Engineering a nanobody against an Enterobacter asburiae ANR family regulator

The nanobody covered a largely helical surface of its target, an ANR family transcriptional regulator from Enterobacter asburiae, where aliphatic side chains and a tyrosine lay among glutamates and arginines.

Target sequence: MTAERRGLGKEAEERYIMMATKAAELERSGEYCSAAKAWRHDALFALHQKNEVWAESRAVLCSYRVPVERGSST

Starting nanobody: QVQLVESGGGLVQAGGSLRLSCAASGSISSLKGVGWYRQAPGKERELVAAIIIAVGETYYADSVKGRFTISRDNAKNTVYLQMNSLKPEDTAVYYCAATLRGGYEPYWGQGTQVTVSS

Folding the sequences together gives this model.
């Protein structure tokens, strides 16, 4: 119990890194819709505000890079 | 709620420059990001440039890198797109889009026409 409690921040940081790695891979491959979702999820695991801001920033940028289909944006 | 007003479009000769403005009704510090898009006749709307407000990070489409610069003026609550070395291919309606903090759905301006003559 105590070791798991002390490990909770470690586990969250590991999940952040794992999700960030996946999000970055999606972004590099041009899968921007999936990348944006992955970065949003990554931000949820951030223990530090700087990491949260970074992940949110990537999510926003990726969302802008999703092709705008059929001119539905009015 | 935010309102966006684009300005600065017009007719310009190839090789010329224009600066587009996107004025926000509220403080731009309430925004996550601002993107400039363009739509030429018969084509889909495409992202041209974006700026992430909190960190100042920018993005440019390959077709405009080195010619266009996105920037912000916090005092005027305005994001600019400086367009240099304009080409006829840059002819389009240009739109700004802004994303509020706490959301992901963009608000759009009405668009401003840019026409580049050869």
């Amino acid at each position: 119990m105590t070791a798991e409690r002390r490990g909770l921040g470690k586990e969250a940081e590991e999940r952040y890194i794992m999700m960030a790695t996946k999000a970055a891979e999606l972004e590099r491959s041009g899968e921007y819709c999936s990348a944006a979702k992955a970065w949003r999820h990554d931000a949820l695991f951030a223990l530090h505000q700087k990491n949260e801001v970074w992940a949110e920033s990537r999510a926003v940028l990726c969302s802008y890079r999703v092709p705008v289909e059929r001119g539905s944006s009015t | 709620q935010v309102q966006l007003v684009e300005s600065g479009g017009g007719l310009v000769q190839a090789g010329g420059s224009l600066r587009l403005s996107c004025a926000a009704s509220g403080s731009i510090s309430s925004l996550k990001g601002v993107g400039w898009y363009r739509q030429a006749p018969g084509k889909e709307r495409e992202l041209v440039a974006a700026i992430i407000i909190a960190v100042g990070e920018t993005y440019y489409a390959d077709s405009v890198k080195g010619r266009f610069t996105i920037s912000r003026d916090n005092a005027k609550n305005t994001v600019y797109l400086q367009m240099n070395s304009l080409k006829p291919e840059d002819t389009a309606v240009y739109y700004c889009a802004a994303t509020l903090r706490g959301g992901y759905e963009p608000y759009w301006g009405q668009g401003t026409q840019v026409t580049v003559s050869s």

All structures, and every gain, loss or neutral effect, were computed rather than measured. Each step modified the incumbent, the best design so far. Numbering is sequential along each chain, and residues belong to the nanobody unless assigned to the target.

1. V34A+I52T+Y59T shortened three side chains. V34 grazed target Y64, I52 rested on target S57, V60 and L61, and Y59 lay against target L61 and R65. The predicted effect was negative, and the starting design was kept. No reliable pose emerged, possibly because the smaller residues covered too little nonpolar surface.

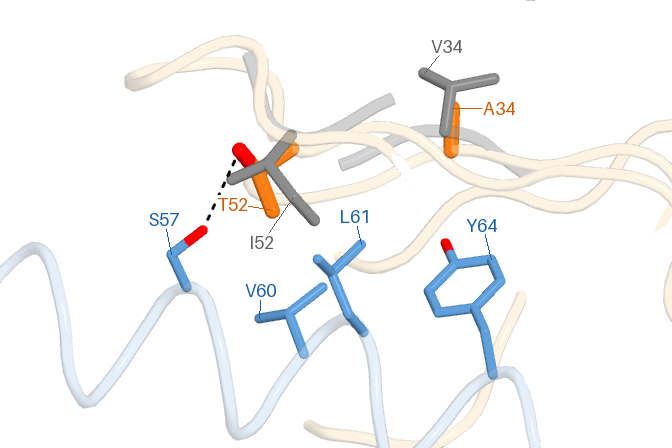
I52T and V34A beside target S57, V60, L61 and Y64, with old side chains gray, new ones orange and target residues blue. Here and below, any dashes link polar atoms that lie close in one sampled model; the discussion ignores those that don't recur across predictions.

2. In K32Y+G33F+Y104E, the lysine had formed a salt bridge with target E56 and touched target V60, while the glycine made a backbone hydrogen bond to target Y64. Y104 had leaned on target R40 and hydrogen-bonded to target E56. The step was computed to be strongly unfavorable and gave no dependable pose. Crowding at 33 or repulsion from target E56 may have contributed.

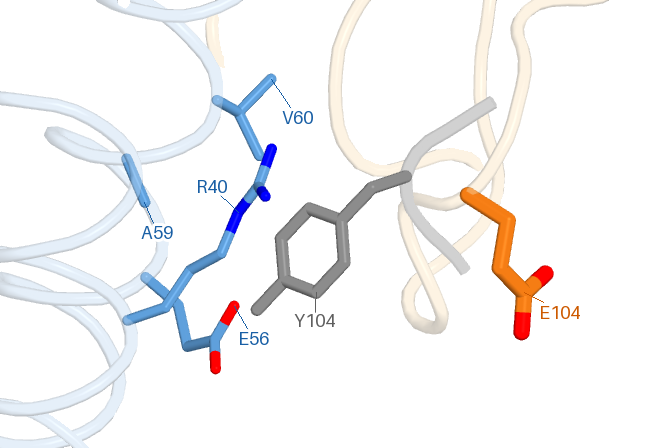
Y104E overlaid on the incumbent's pose, near target R40, E56, A59 and V60.

3. G33Y+V34M+Y59W enlarged two CDR1 neighbors of target Y64 and the CDR2 residue covering target L61 and R65. It was predicted to diminish binding sharply. The complex could not be modelled confidently, perhaps for lack of room.

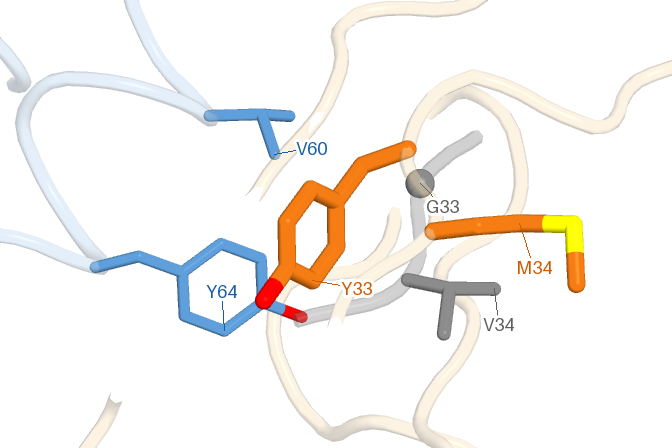
G33Y and V34M near target V60 and Y64.

4. A98R+T99I+Y104F altered CDR3, where A98 brushed target Y64, T99 packed against and hydrogen-bonded to it, and Y104 met target R40 and E56. The variant was far inferior by the score, with no trustworthy pose. Removing the hydroxyls at 99 and 104 or introducing a bulky charge at 98 could have been responsible.

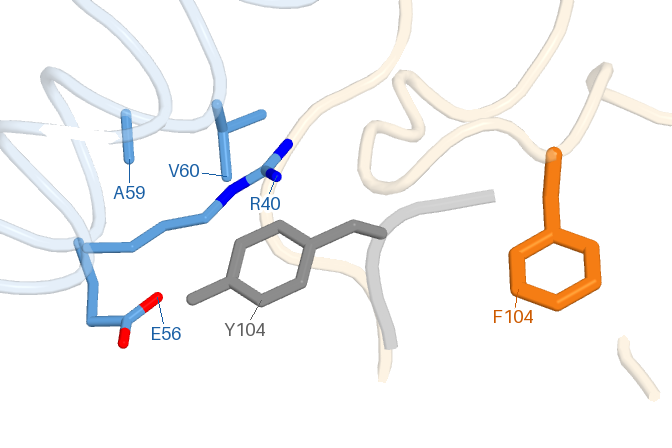
Y104F overlaid on the incumbent's pose, beside target R40 and E56.

5. A54M+A98F+Y104A replaced alanines lightly touching target V53 and Y64, respectively, and the tyrosine engaging target R40 and E56. The predicted effect was neutral, so the incumbent stayed. M54 lay against target E56 and S57, F98 only skimmed target Y64, and A104 made no lasting contact. Either Y104 was dispensable or the new packing offset its loss.

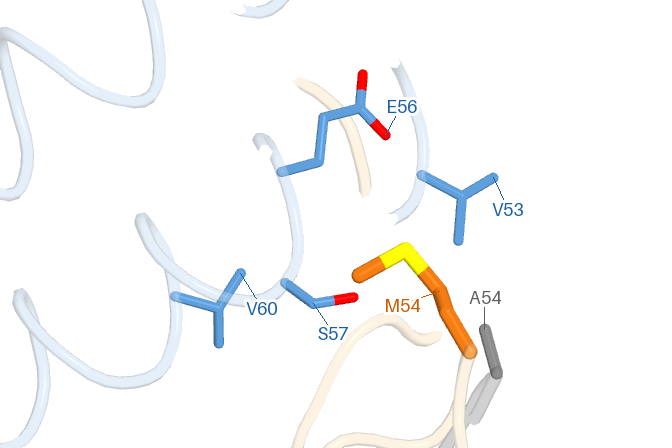
A54M with target V53, E56, S57 and V60.

6. Before G35Y+V55M+Y104D, G35 had marginal contact with target Y64, as did V55 with target V53 and S57, while Y104 met target R40 and E56. The substitutions were expected to reduce affinity greatly, and the pose was unresolved. A ring at 35 may not have fitted, and aspartate may have repelled target E56.

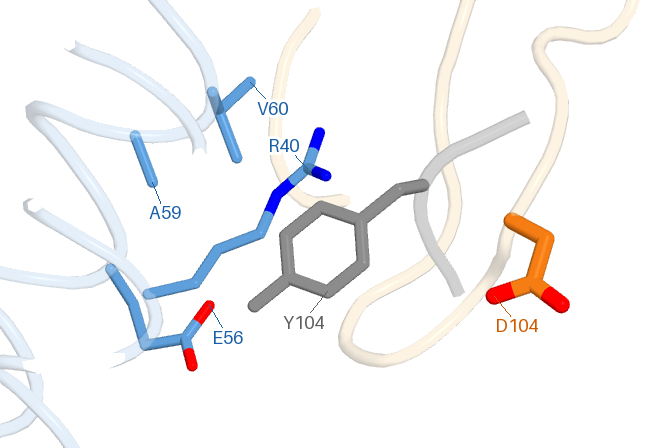
Y104D overlaid on the incumbent's pose, near target R40 and E56.

7. V55F+E57D+Y59N changed CDR2, where V55 grazed target V53 and S57, E57 paired with target R58, and Y59 covered target L61 and R65. The predicted effect was strongly negative. No reliable pose resulted, but the shorter residues plausibly sacrificed the salt bridge and aromatic packing.

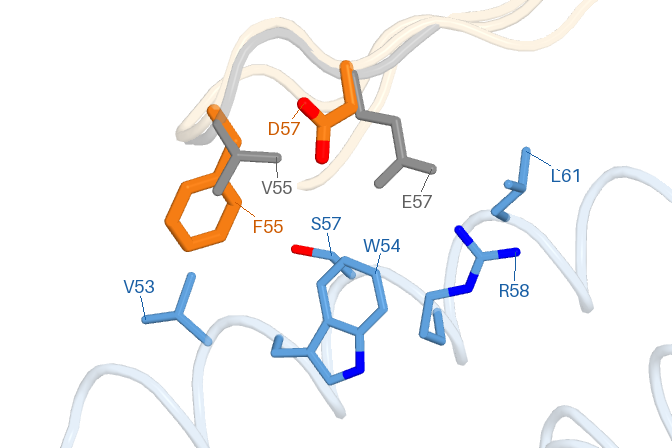
E57D and V55F overlaid on the incumbent's pose, with target V53, S57, R58 and L61.

8. G33A+T99S+Y104D replaced the glycine and threonine hydrogen-bonded to target Y64, along with the tyrosine beside target R40 and E56. This was computed to be highly unfavorable, leaving the pose uncertain. A methyl group gained or lost near target Y64 might have mattered, although the added acid was equally suspect.

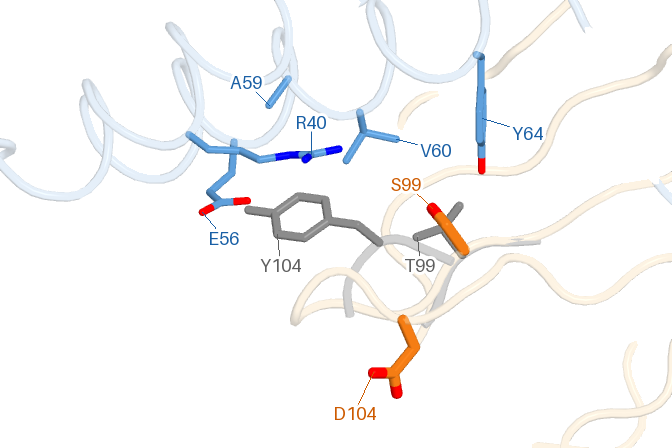
T99S and Y104D overlaid on the incumbent's pose, with target R40, E56, V60 and Y64.

9. V34M+T99K+P106L exchanged a valine grazing target Y64, the threonine bonded to it, and a proline without steady contact. The variant was much inferior by the score, and the starting design remained the incumbent. No convincing pose was found; long side chains may have crowded target Y64.

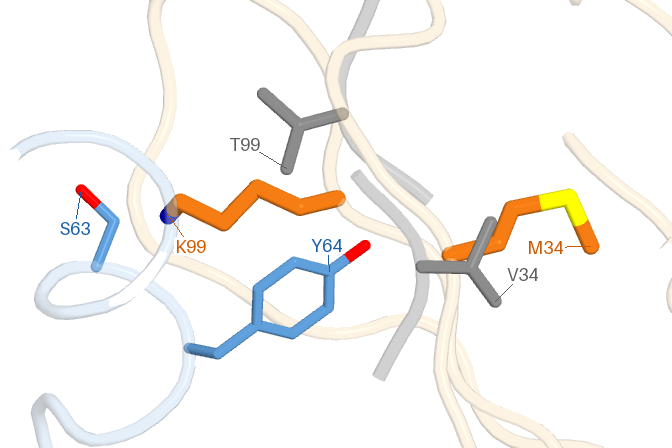
T99K and V34M beside target S63 and Y64.

10. K32L+V55T+Y104R replaced the lysine on target E56 and V60, the valine near target V53 and S57, and the tyrosine on target R40 and E56. It was predicted to boost binding greatly and became the incumbent. In a shifted pose, L32 packed against target E56 and V60, T55 reached target W54, and R104 had no steady partner. R101 gained salt bridges to target E52 and E56, T99 settled on target V60, and framework residues Y37 and R45 left target V68. Arginine 101 apparently took over the charge pairing while leucine supplied nonpolar cover, though no single substitution could be credited.

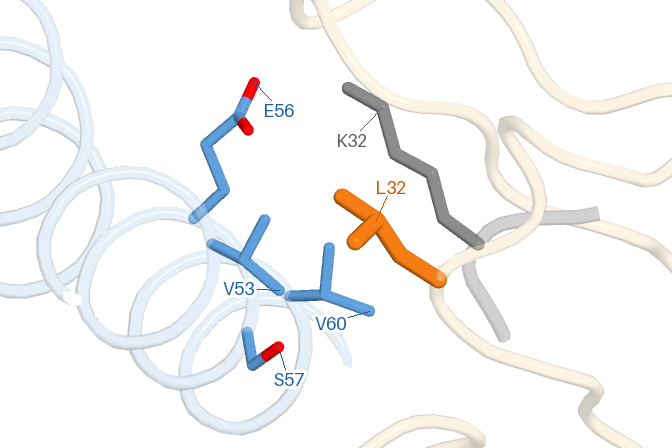
K32L with target V53, E56, S57 and V60.

11. L32I+I52T+R101S acted on this new background. L32 touched target E56 and V60, I52 spanned target S57, V60, L61 and Y64, and R101 bridged target E52 and E56 beside target V53. The step was expected to reduce affinity. I32 kept only target V60, T52 kept target S57 and L61, and S101 scarcely reached target E56. Lost salt bridges and thinner packing were the likely causes.

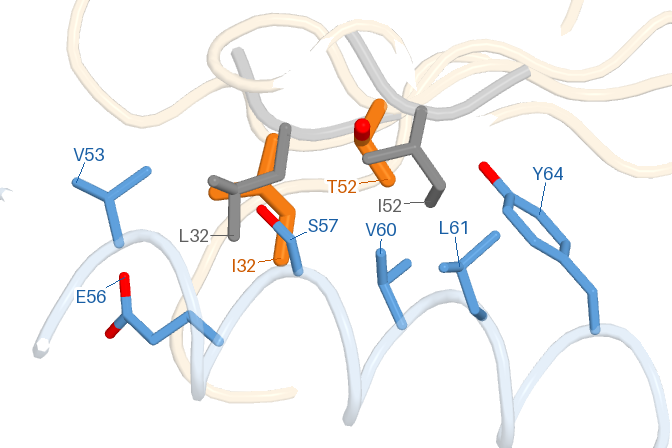
I52T and L32I near target E56, S57, V60, L61 and Y64.

12. L32K+R101Y+G103D replaced the leucine on target E56 and V60, the arginine paired with target E52 and E56, and a glycine lacking stable contact. It was computed to be very unfavorable, with no credible pose. Removing a positive charge from CDR3 while adding a negative one probably suited those glutamates poorly.

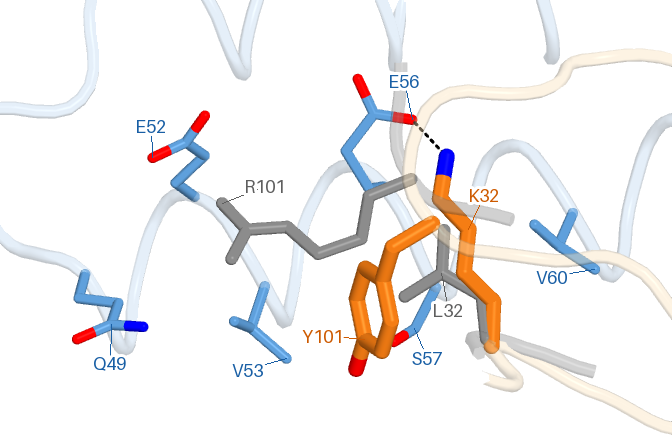
L32K and R101Y with target E52, V53, E56 and V60.

13. In L32K+T99K+G103S, both L32 and T99 had rested on target V60, with L32 also touching target E56; G103 had no regular partner. Predicted binding diminished steeply, and the pose was undetermined. Lysines may have been poor neighbors for the nonpolar valine in the shifted arrangement.

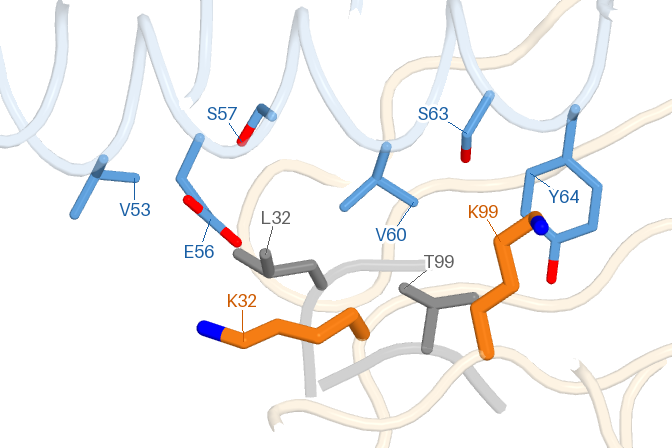
T99K and L32K near target E56, V60 and Y64.

14. L32P+T99S+G103S changed the same neighbors of target V60 and the unengaged glycine. The predicted effect was again strongly negative, so the step 10 design stood. No dependable pose was obtained. Proline might have distorted CDR1, and serine at 99 lacked threonine's methyl group for packing.

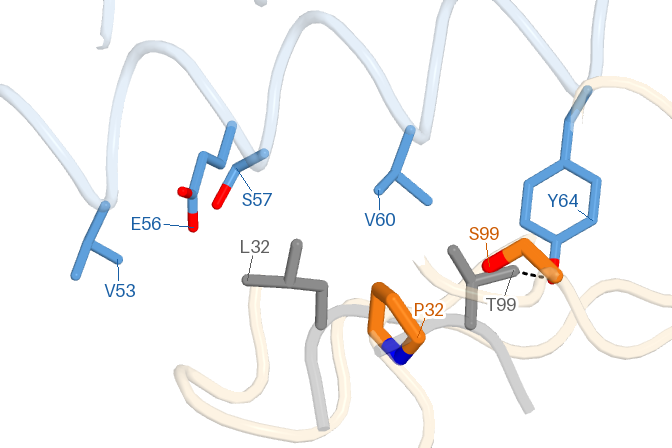
T99S and L32P beside target E56, V60 and Y64.

15. V34I+T55S+G103F replaced a valine grazing target Y64, a threonine against target W54, and the same glycine. The variant was expected to enhance affinity and became the incumbent. I34 made a backbone hydrogen bond to target Y64, S55 had no persistent contact, and F103 lay across target R40, E56, A59 and V60. The ring plausibly buried nonpolar surface where Y104 had once sat, although its contribution was not isolated.

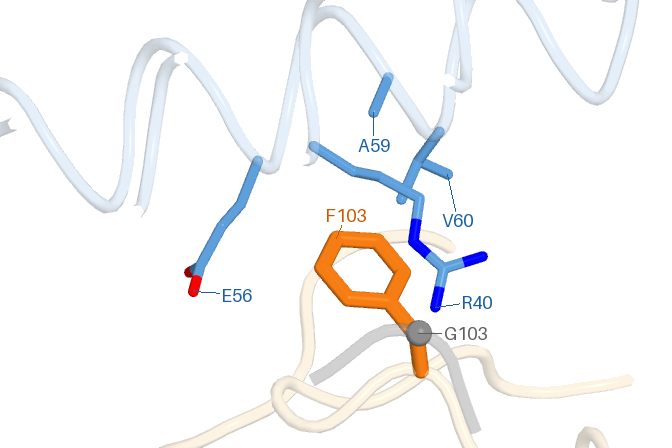
G103F with target R40, E56, A59 and V60.

16. G35V+I52Y+F103Y enlarged a glycine just touching target Y64, the isoleucine on target V60, L61 and Y64, and the ring on target R40, E56, A59 and V60. It was far inferior by the score and was discarded. With no reliable pose, crowding near target Y64 and burial of the hydroxyl at 103 remained only possible explanations.

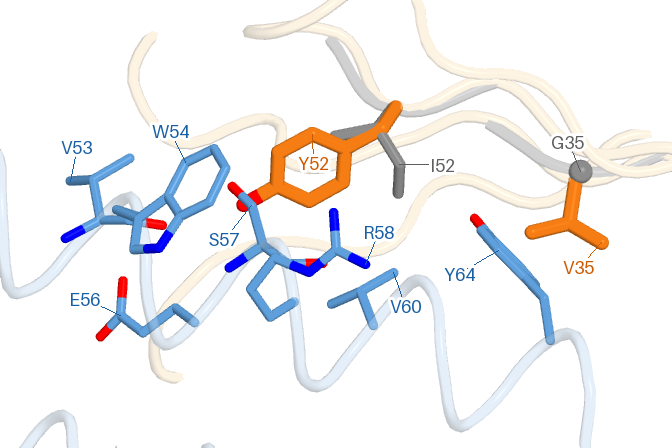
I52Y and G35V overlaid on the incumbent's pose, with target S57, V60 and Y64.

The best design came from step 15 and carried K32L+V34I+V55S+G103F+Y104R. It was far superior to the start by the score, and its interface was predicted with moderate confidence.

Final nanobody: QVQLVESGGGLVQAGGSLRLSCAASGSISSLLGIGWYRQAPGKERELVAAIIIASGETYYADSVKGRFTISRDNAKNTVYLQMNSLKPEDTAVYYCAATLRGFREPYWGQGTQVTVSS

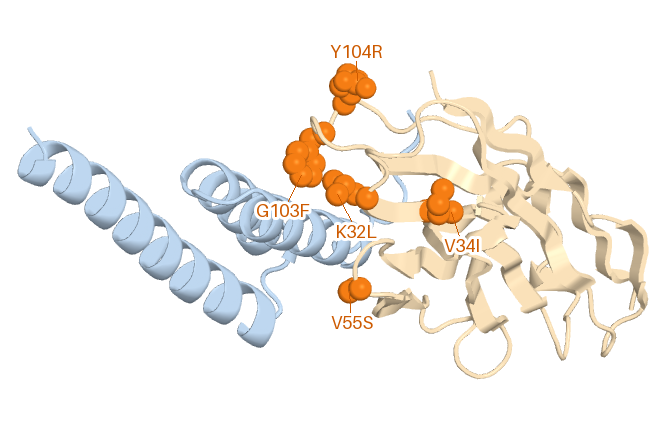
The final complex, with the target pale blue, the nanobody pale orange and side chains differing from the start as orange spheres.

The predictions favored nonpolar cover over target V60, L61 and Y64, flanked by complementary charges. Aliphatic L32 and I52, the small branched T99 and aromatic F103 surrounded target V60. L47, A50, I52, Y59 and the backbone of I34 engaged target Y64. At the margins, a long acidic side chain at 57 paired with target R58, and arginine at 101 paired with target E52 and E56.

The predictions disfavored combinations that enlarged G33 or G35, replaced I52, Y59, T99 or R101, put bulk at 55, or placed an acid at 103 or 104. Because every step combined substitutions, these preferences for individual positions remained inferences.